Designing a minibinder for UPF0102 protein AQUSIP_16680

The target is AQUSIP_16680, a UPF0102 family protein from Gammaproteobacteria. Its site combines an N-terminal helix with strands near the C-terminus, offering leucines, methionine and tryptophan among many charged side chains.

Target sequence: MIMQDISRKKLGQLKELEAKRFLQGNGLALIEQNYRCYHGEIDLIMRDRDDIVFVEVRSRRRLDYGRAAETVNKNKQTKLARTAMHFLQKRDWLYKVNSRFDIIAMQKVDGEWQLEWIKNAFFSGI

The starting binder is a helical protein of 63 residues: DSDIDEIIDFVRSIAKQDGLSEAWKKVDKSVLRARVREFEESEDDEESFERLIRFIKSALANQ

Predicted complex (target, then binder):
Amino acid sequence: MIMQDISRKKLGQLKELEAKRFLQGNGLALIEQNYRCYHGEIDLIMRDRDDIVFVEVRSRRRLDYGRAAETVNKNKQTKLARTAMHFLQKRDWLYKVNSRFDIIAMQKVDGEWQLEWIKNAFFSGI
Amino acid sequence: DSDIDEIIDFVRSIAKQDGLSEAWKKVDKSVLRARVREFEESEDDEESFERLIRFIKSALANQ
Repeated sequence: MIMQDISRKKLGQLKELEAKRFLQGNGLALIEQNYRCYHGEIDLIMRDRDDIVFVEVRSRRRLDYGRAAETVNKNKQTKLARTAMHFLQKRDWLYKVNSRFDIIAMQKVDGEWQLEWIKNAFFSGI
Repeated sequence: DSDIDEIIDFVRSIAKQDGLSEAWKKVDKSVLRARVREFEESEDDEESFERLIRFIKSALANQ
């Protein structure tokens, strides 16, 4: 049903909006959100002092027993890196600014949503 | 309603994280549910989300 699909989309949007609010409350400034090119998409692009921070927002409603740490697979990492490079090139910032990849992970634990900010979540070589 | 309840659970967690636990306790839950439905129906996700957060904060002013 279209109504259920709309609700899932709205919850996803709410999670991205909260990630933005959280990072802004920690002193980061928004540069751009939902940046897209033919390589992929980046949820949030922020500035942390002199660093450009590419942020992936991830969430799970429920954990299996002993829930393993959430990771971004190699294919997704490659797409994120290529998309980030495209952004930096378009802004004429490639090789001129420091950058990193962070994850905002959201999980529901014992009925409560928890947010974890994982800085430098992976290395991309850019 | 279960989708609405999931959004309400997330908003409760945001309120606690933002130090708004007392506002959350005071907010009229039937009005909150109506405001969450408005958020679901809204075309502007960011504006409707900001309105929802302001609504919760206002519970402190209406003691």

Every binding outcome here comes from scoring the interface of a predicted structure, so neither structures nor outcomes are measured. Each mutant is built from, and compared with, the working design, meaning the best so far. Replacements are always in the binder.

1. Binder Ile14 rests against target Glu18, binder Asp18 pairs with target Arg21 near the like-charged Glu18, and binder Glu40 hydrogen-bonds to target Ser7. What happens with asparagine in place of Ile14, glutamate in place of Asp18 and glutamine in place of Glu40? Result: The mutant is predicted to weaken binding. It has no reliable bound pose, so its contacts are unknown; losing the nonpolar isoleucine is one possible cause.

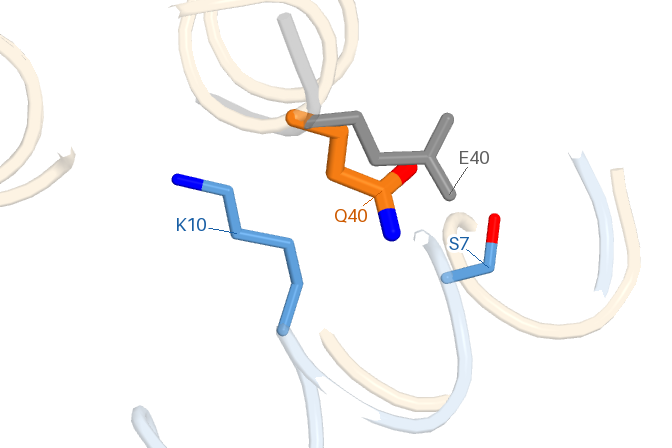
Glutamine (orange) in place of Glu40 (gray), overlaid on the earlier pose, with target Ser7 and Lys10 (blue). Dashes in these pictures mark polar contacts in a single prediction; the text follows the consensus of the predictions, so the two can differ.

2. Binder Phe10 nestles among target Leu14, Lys15, Glu18, Met106 and Trp113, while binder Phe39 meets target Lys10 and Leu14. What comes of valine in place of Phe10, tyrosine in place of Phe39 and phenylalanine in place of Asp18, the partner of target Arg21? Result: Weaker binding is predicted, with no dependable pose. Valine may underfill the ring's space, and phenylalanine cannot form a salt bridge.

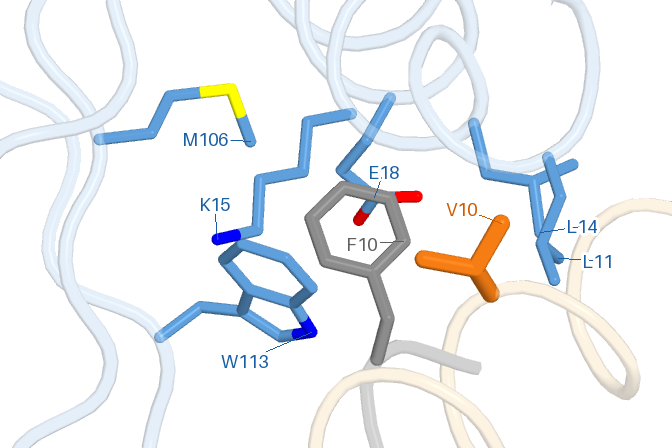
Valine in place of Phe10, with target residues including Leu14, Met106 and Trp113.

3. How does the binder fare with leucine in place of Phe10, which spans the target's helix and strands, and aspartate in place of Glu40, which bonds to target Ser7? Result: This pair is predicted to weaken binding. The binder cannot be placed with confidence. Leucine is hydrophobic but may miss the ring's broad contact, while aspartate has less reach than glutamate.

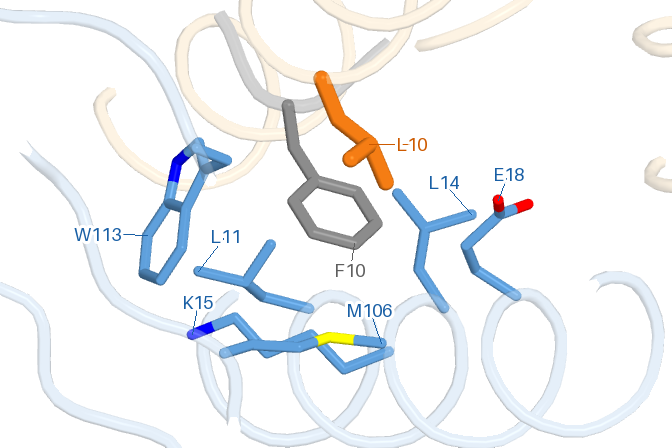
Leucine in place of Phe10, overlaid on the earlier pose near target Leu14, Met106 and Trp113.

4. Phe49, on the binder's fourth helix, lies against target Leu14, Leu17 and Arg21. What follows from isoleucine in place of Phe49, plus tyrosine in place of Phe10 beside target Met106 and Trp113? Result: Binding is predicted to weaken, and the pose is uncertain. Burying tyrosine's hydroxyl could be costly, or isoleucine's branching could fit poorly.

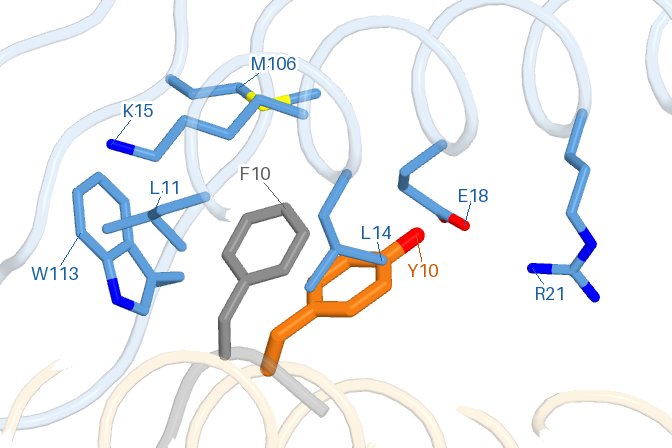
Tyrosine in place of Phe10, overlaid on the earlier pose near target Glu18, Met106 and Trp113.

5. Binder Asp3 and Glu40 both contact target Ser7, from the first and third helices. What does glutamine in place of each do? Result: The change is predicted to strengthen binding, and this mutant becomes the working design. Gln3 keeps its contact, while Gln40 only grazes target Ile6, Ser7 and Lys10. Binder Glu6 and Ile7 gain packing against target Leu11 and Leu14, respectively, though binder Glu46 loses target Leu17 and Lys20. Neutral amides may be easier than acids to shield from water here, but neither replacement can be credited alone.

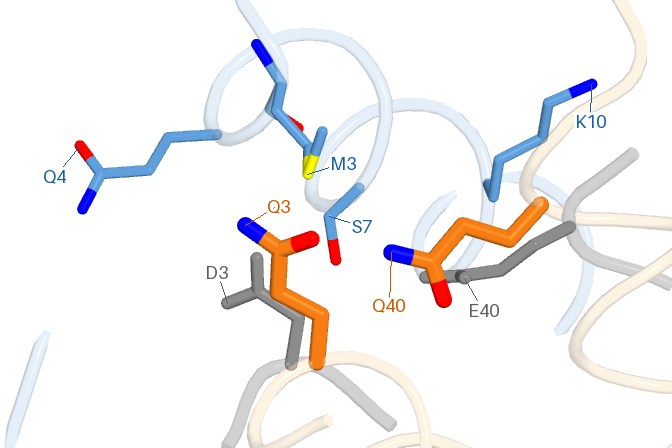
Glutamines in place of Asp3 and Glu40, with target Met3, Gln4, Ser7 and Lys10.

6. Binder Asp9 pairs with target Lys108, binder Gln40 skims the region of target Ser7, and binder Phe49 now covers target Gln13, Leu14 and Leu17. What about serine in place of Asp9, alanine in place of Gln40 and leucine in place of Phe49? Result: Together they are predicted to weaken binding. Ser9 hydrogen-bonds to target Lys108, Leu49 retains both target leucines, and Ala40 no longer reaches target Ser7. Binder Glu6 also leaves target Leu11, so several small losses may add up.

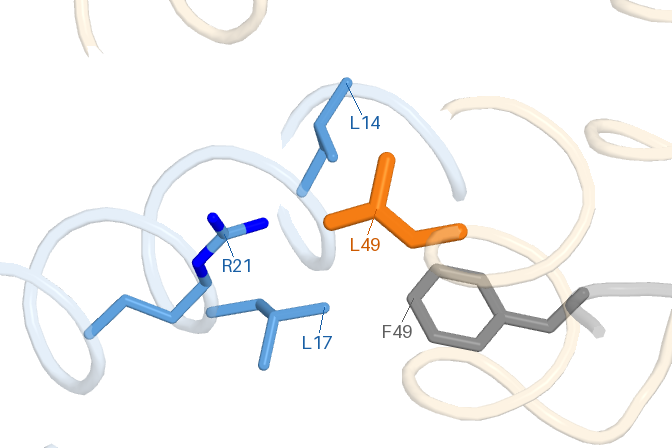
Leucine in place of Phe49, with the old binder overlaid on the new pose near target Leu14, Leu17 and Arg21.

7. Binder Phe10 and Ile14 both press against target Glu18, and Glu43, in a binder loop, brushes target Lys10. What is the effect of tyrosine in place of Phe10, serine in place of Ile14 and arginine in place of Glu43? Result: Predicted binding weakens greatly, leaving no trustworthy pose. Hydroxyls may disturb nonpolar packing, and arginine could repel the lysine.

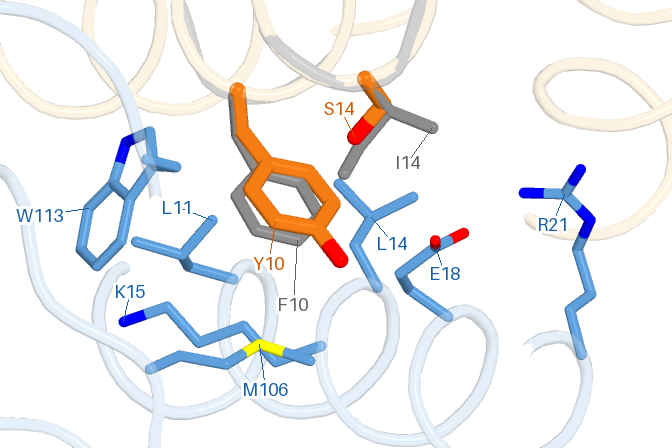
Tyrosine in place of Phe10 and serine in place of Ile14, overlaid on the earlier pose near target Leu14, Glu18 and Trp113.

8. Binder Phe10 fills the space between target Leu14 and Trp113, while the backbone of binder Ser42 hydrogen-bonds to target Lys10. What happens with glycine in place of Phe10 and tyrosine in place of Ser42? Result: The mutant is predicted to weaken binding sharply. No convincing pose emerges. Glycine probably leaves a cavity and loosens the helix, and tyrosine may crowd the loop.

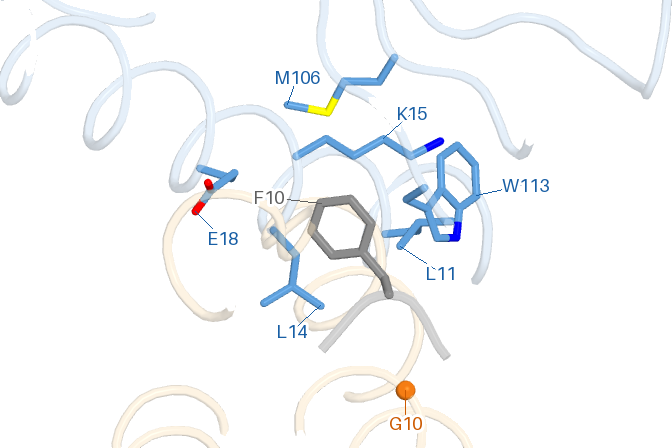
Glycine in place of Phe10, overlaid on the earlier pose near target Leu14, Met106 and Trp113.

9. Ala23, on the binder's second helix, has no lasting contact with the target. What does glycine in place of Ala23 do? Result: Much weaker binding is predicted. Gly23 makes no steady contact either, but binder Phe10 loses target Leu11 and binder Arg12 loses target Gly111 and Glu112, while other contacts form. The effect seems indirect, perhaps because flexible glycine destabilizes a supporting helix.

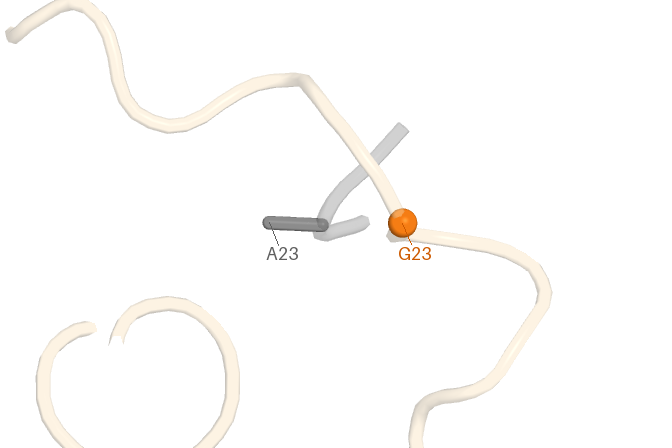
Glycine in place of Ala23, with no target residue near enough to draw.

10. Binder Ile7 touches target Leu11 and Leu14, and binder Phe49 touches target Gln13, Leu14 and Leu17. How do leucine in place of Ile7 and tyrosine in place of Phe49 fare? Result: They are predicted to weaken binding substantially, and the pose is unresolved. Both look conservative, but this leucine-rich surface may be sensitive to altered branching or an added hydroxyl.

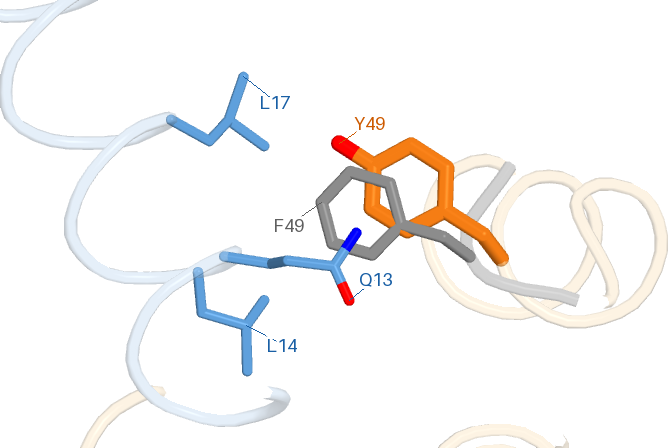
Tyrosine in place of Phe49, overlaid on the earlier pose near target Gln13, Leu14 and Leu17.

11. Binder Asp18 pairs with target Arg21, binder Phe39 contacts target Lys10 and Gln13, and binder Phe49 covers target Leu14 and Leu17. What comes of glutamate in place of Asp18, tryptophan in place of Phe39 and leucine in place of Phe49? Result: The prediction is far weaker binding, without a reliable pose. Tryptophan may be too bulky, or the longer acid may be repelled by target Glu18.

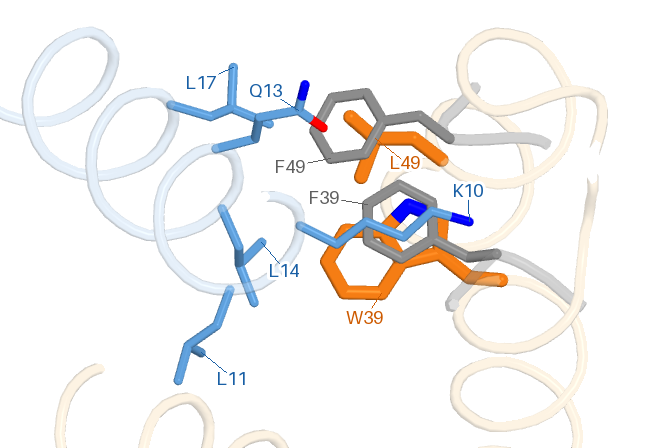
Tryptophan in place of Phe39 and leucine in place of Phe49, with target Lys10, Gln13, Leu14 and Leu17.

12. What does leucine in place of Phe49 do alone, where the ring meets target Gln13, Leu14 and Leu17? Result: It is predicted to strengthen binding and joins the working design. Leu49 packs against target Leu14, as binder Phe39 now does, and binder Asp45 gains a salt bridge to target Lys9. The smaller side chain may let its neighbors settle closer. The losses in mutants 6 and 11 therefore probably reflect their other replacements or the combinations.

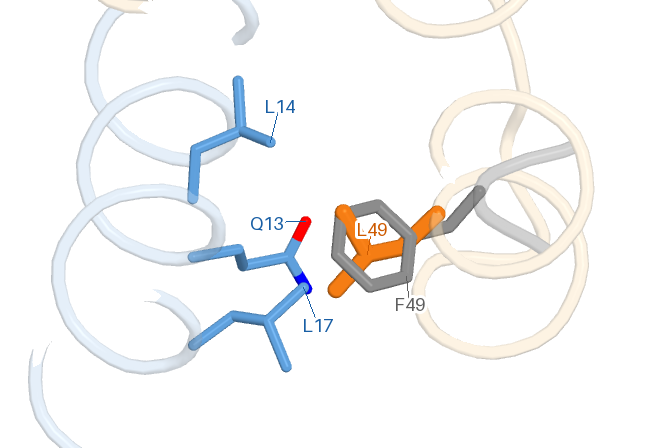
Leucine in place of Phe49, with target Gln13, Leu14 and Leu17.

13. Binder Asp9 pairs with target Lys108, binder Gln17 bonds to the backbone of target Trp113, and binder Asp45 engages target Lys9, Lys10 and Gln13. What follows from serine in place of Asp9, arginine in place of Gln17 and threonine in place of Asp45? Result: Binding is predicted to strengthen, and all three are carried forward. Ser9 hydrogen-bonds to target Lys108, Arg17 forms a salt bridge with target Glu18, and Thr45 hydrogen-bonds to target Lys10 and Gln13. Binder Ile14 also gains target Leu14. Giving the target's glutamate a positive partner plausibly helps, although the contributions cannot be separated.

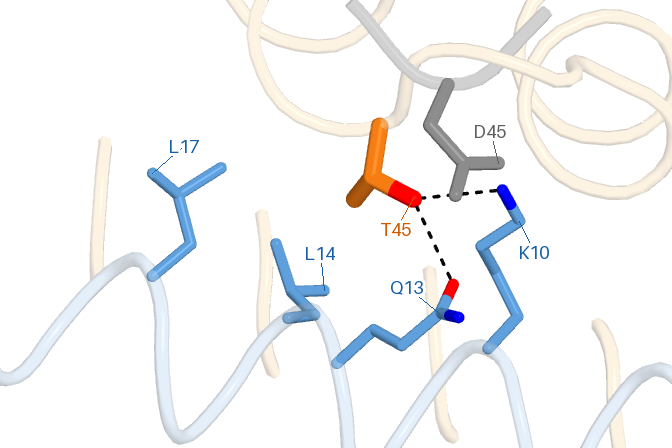
Threonine in place of Asp45, with the old binder overlaid on the new pose near target Lys10 and Gln13.

14. Binder Asp5 has no consistent target partner, whereas binder Ile14 leans on target Leu14 and Glu18. What about glutamate in place of Asp5 and valine in place of Ile14? Result: The pair is predicted to weaken binding. Val14 retains only target Glu18, and binder Ser9 loses its bond to target Lys108. Valine may be too short.

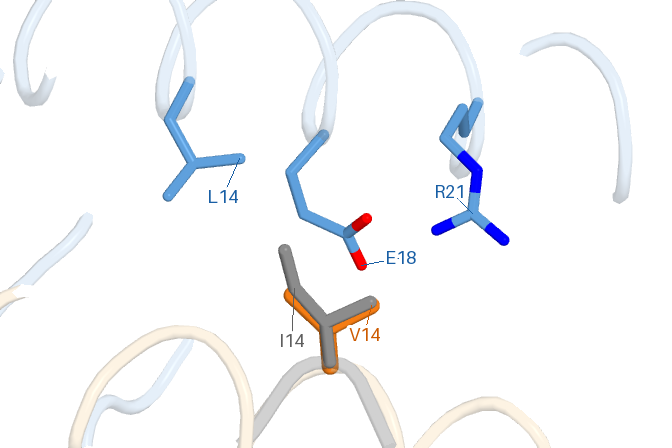
Valine in place of Ile14, with target Leu14, Glu18 and Arg21.

15. What happens with tyrosine in place of Ile14, which contacts target Leu14 and Glu18, and lysine in place of Arg17, which pairs with that glutamate? Result: Predicted binding weakens markedly. Lys17 preserves the salt bridge, but Tyr14 lies against target Glu18 and Arg21 and misses the leucine. Binder Glu6 also loses its salt bridge to target Lys108. Poorer nonpolar packing is a likely contributor.

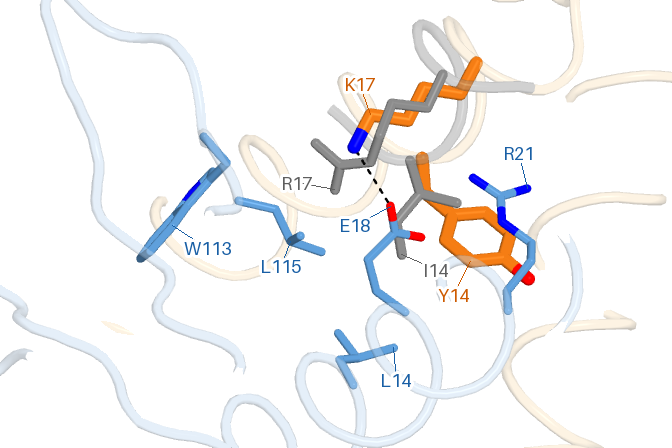
Tyrosine in place of Ile14 and lysine in place of Arg17, with target Leu14, Glu18, Arg21 and Trp113.

16. Binder Ser13 sits against target Trp113. How does valine in place of Ser13 fare? Result: This replacement is predicted to weaken binding. Val13 keeps the contact, while binder Ser9 switches its hydrogen bond from target Lys108 to Trp113. These contacts do not clearly explain the loss.

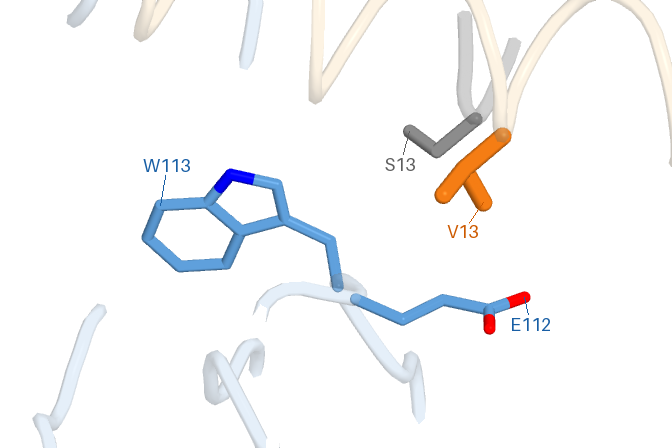
Valine in place of Ser13, with target Glu112 and Trp113.

17. What does valine in place of Ile14, the neighbor of target Leu14 and Glu18, do by itself? Result: Weaker binding is predicted. Val14 keeps target Glu18 but loses target Leu14, suggesting that isoleucine's extra carbon provides useful reach. This could also account for mutant 14.

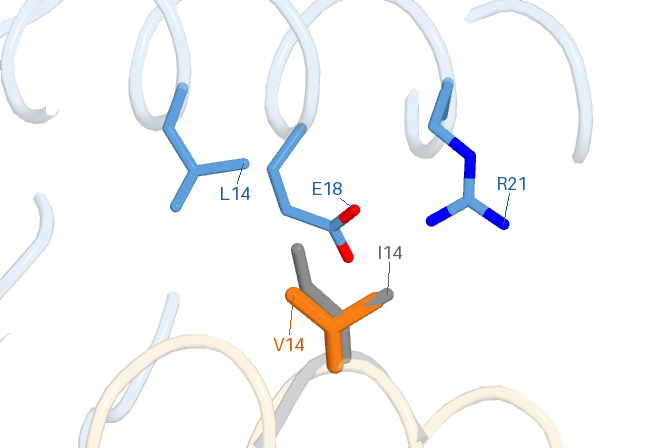
Valine in place of Ile14, beside target Leu14, Glu18 and Arg21.

18. Binder Phe10 lies between the target's helix and strands, binder Phe39 meets target Lys10 and Leu14, and binder Thr45 bonds to target Lys10 and Gln13. What comes of tryptophan in place of Phe10, aspartate in place of Phe39 and histidine in place of Thr45? Result: The combination is predicted to weaken binding severely. No credible pose is found. Tryptophan may overfill its space, and aspartate would put a charge against the target's leucine.

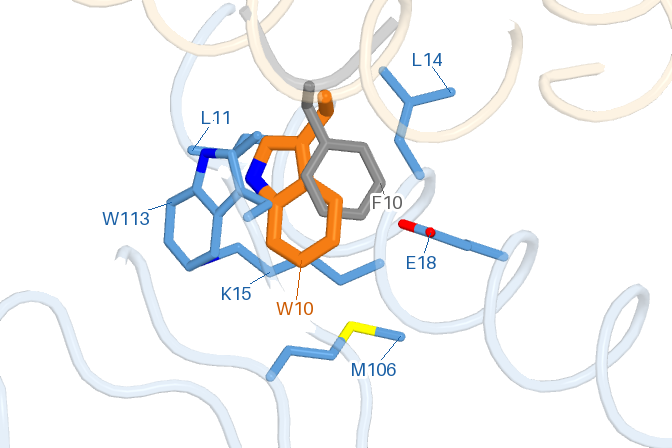
Tryptophan in place of Phe10, with target Leu11, Leu14, Met106 and Trp113.

The best design overall is mutant 13, with a confidently modelled interface and far stronger predicted binding than the start. It carries Gln3, Ser9, Arg17, Gln40, Thr45 and Leu49.

Final sequence: DSQIDEIISFVRSIAKRDGLSEAWKKVDKSVLRARVREFQESEDTEESLERLIRFIKSALANQ

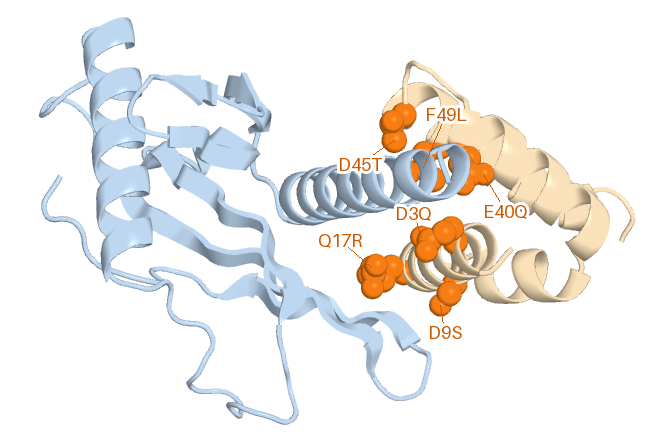
The final complex, with the target pale blue, the binder pale orange and side chains that differ from the start as orange spheres.

The predictions favor a closely fitted hydrophobic center around target Leu14, built from binder Phe10, Ile14, Phe39 and Leu49. Single replacements support isoleucine over valine at 14, leucine over phenylalanine at 49, and serine over valine at nearby 13. Every mutant that alters Phe10 or Phe39 fares worse, though each carries other replacements too.

Around this center, they favor complementary polar groups: binder Arg12 and Lys16 for target Glu112, binder Arg17 for target Glu18, and binder Glu6, Asp18 and Glu46 for target Lys108, Arg21 and Lys20, respectively. Neutral polar side chains suit binder positions 3, 9, 40 and 45 in the combinations tried. The predictions argue against shrinking or enlarging the two phenylalanines, adding polar groups to the hydrophobic center, or putting glycine in a helix, even away from the target.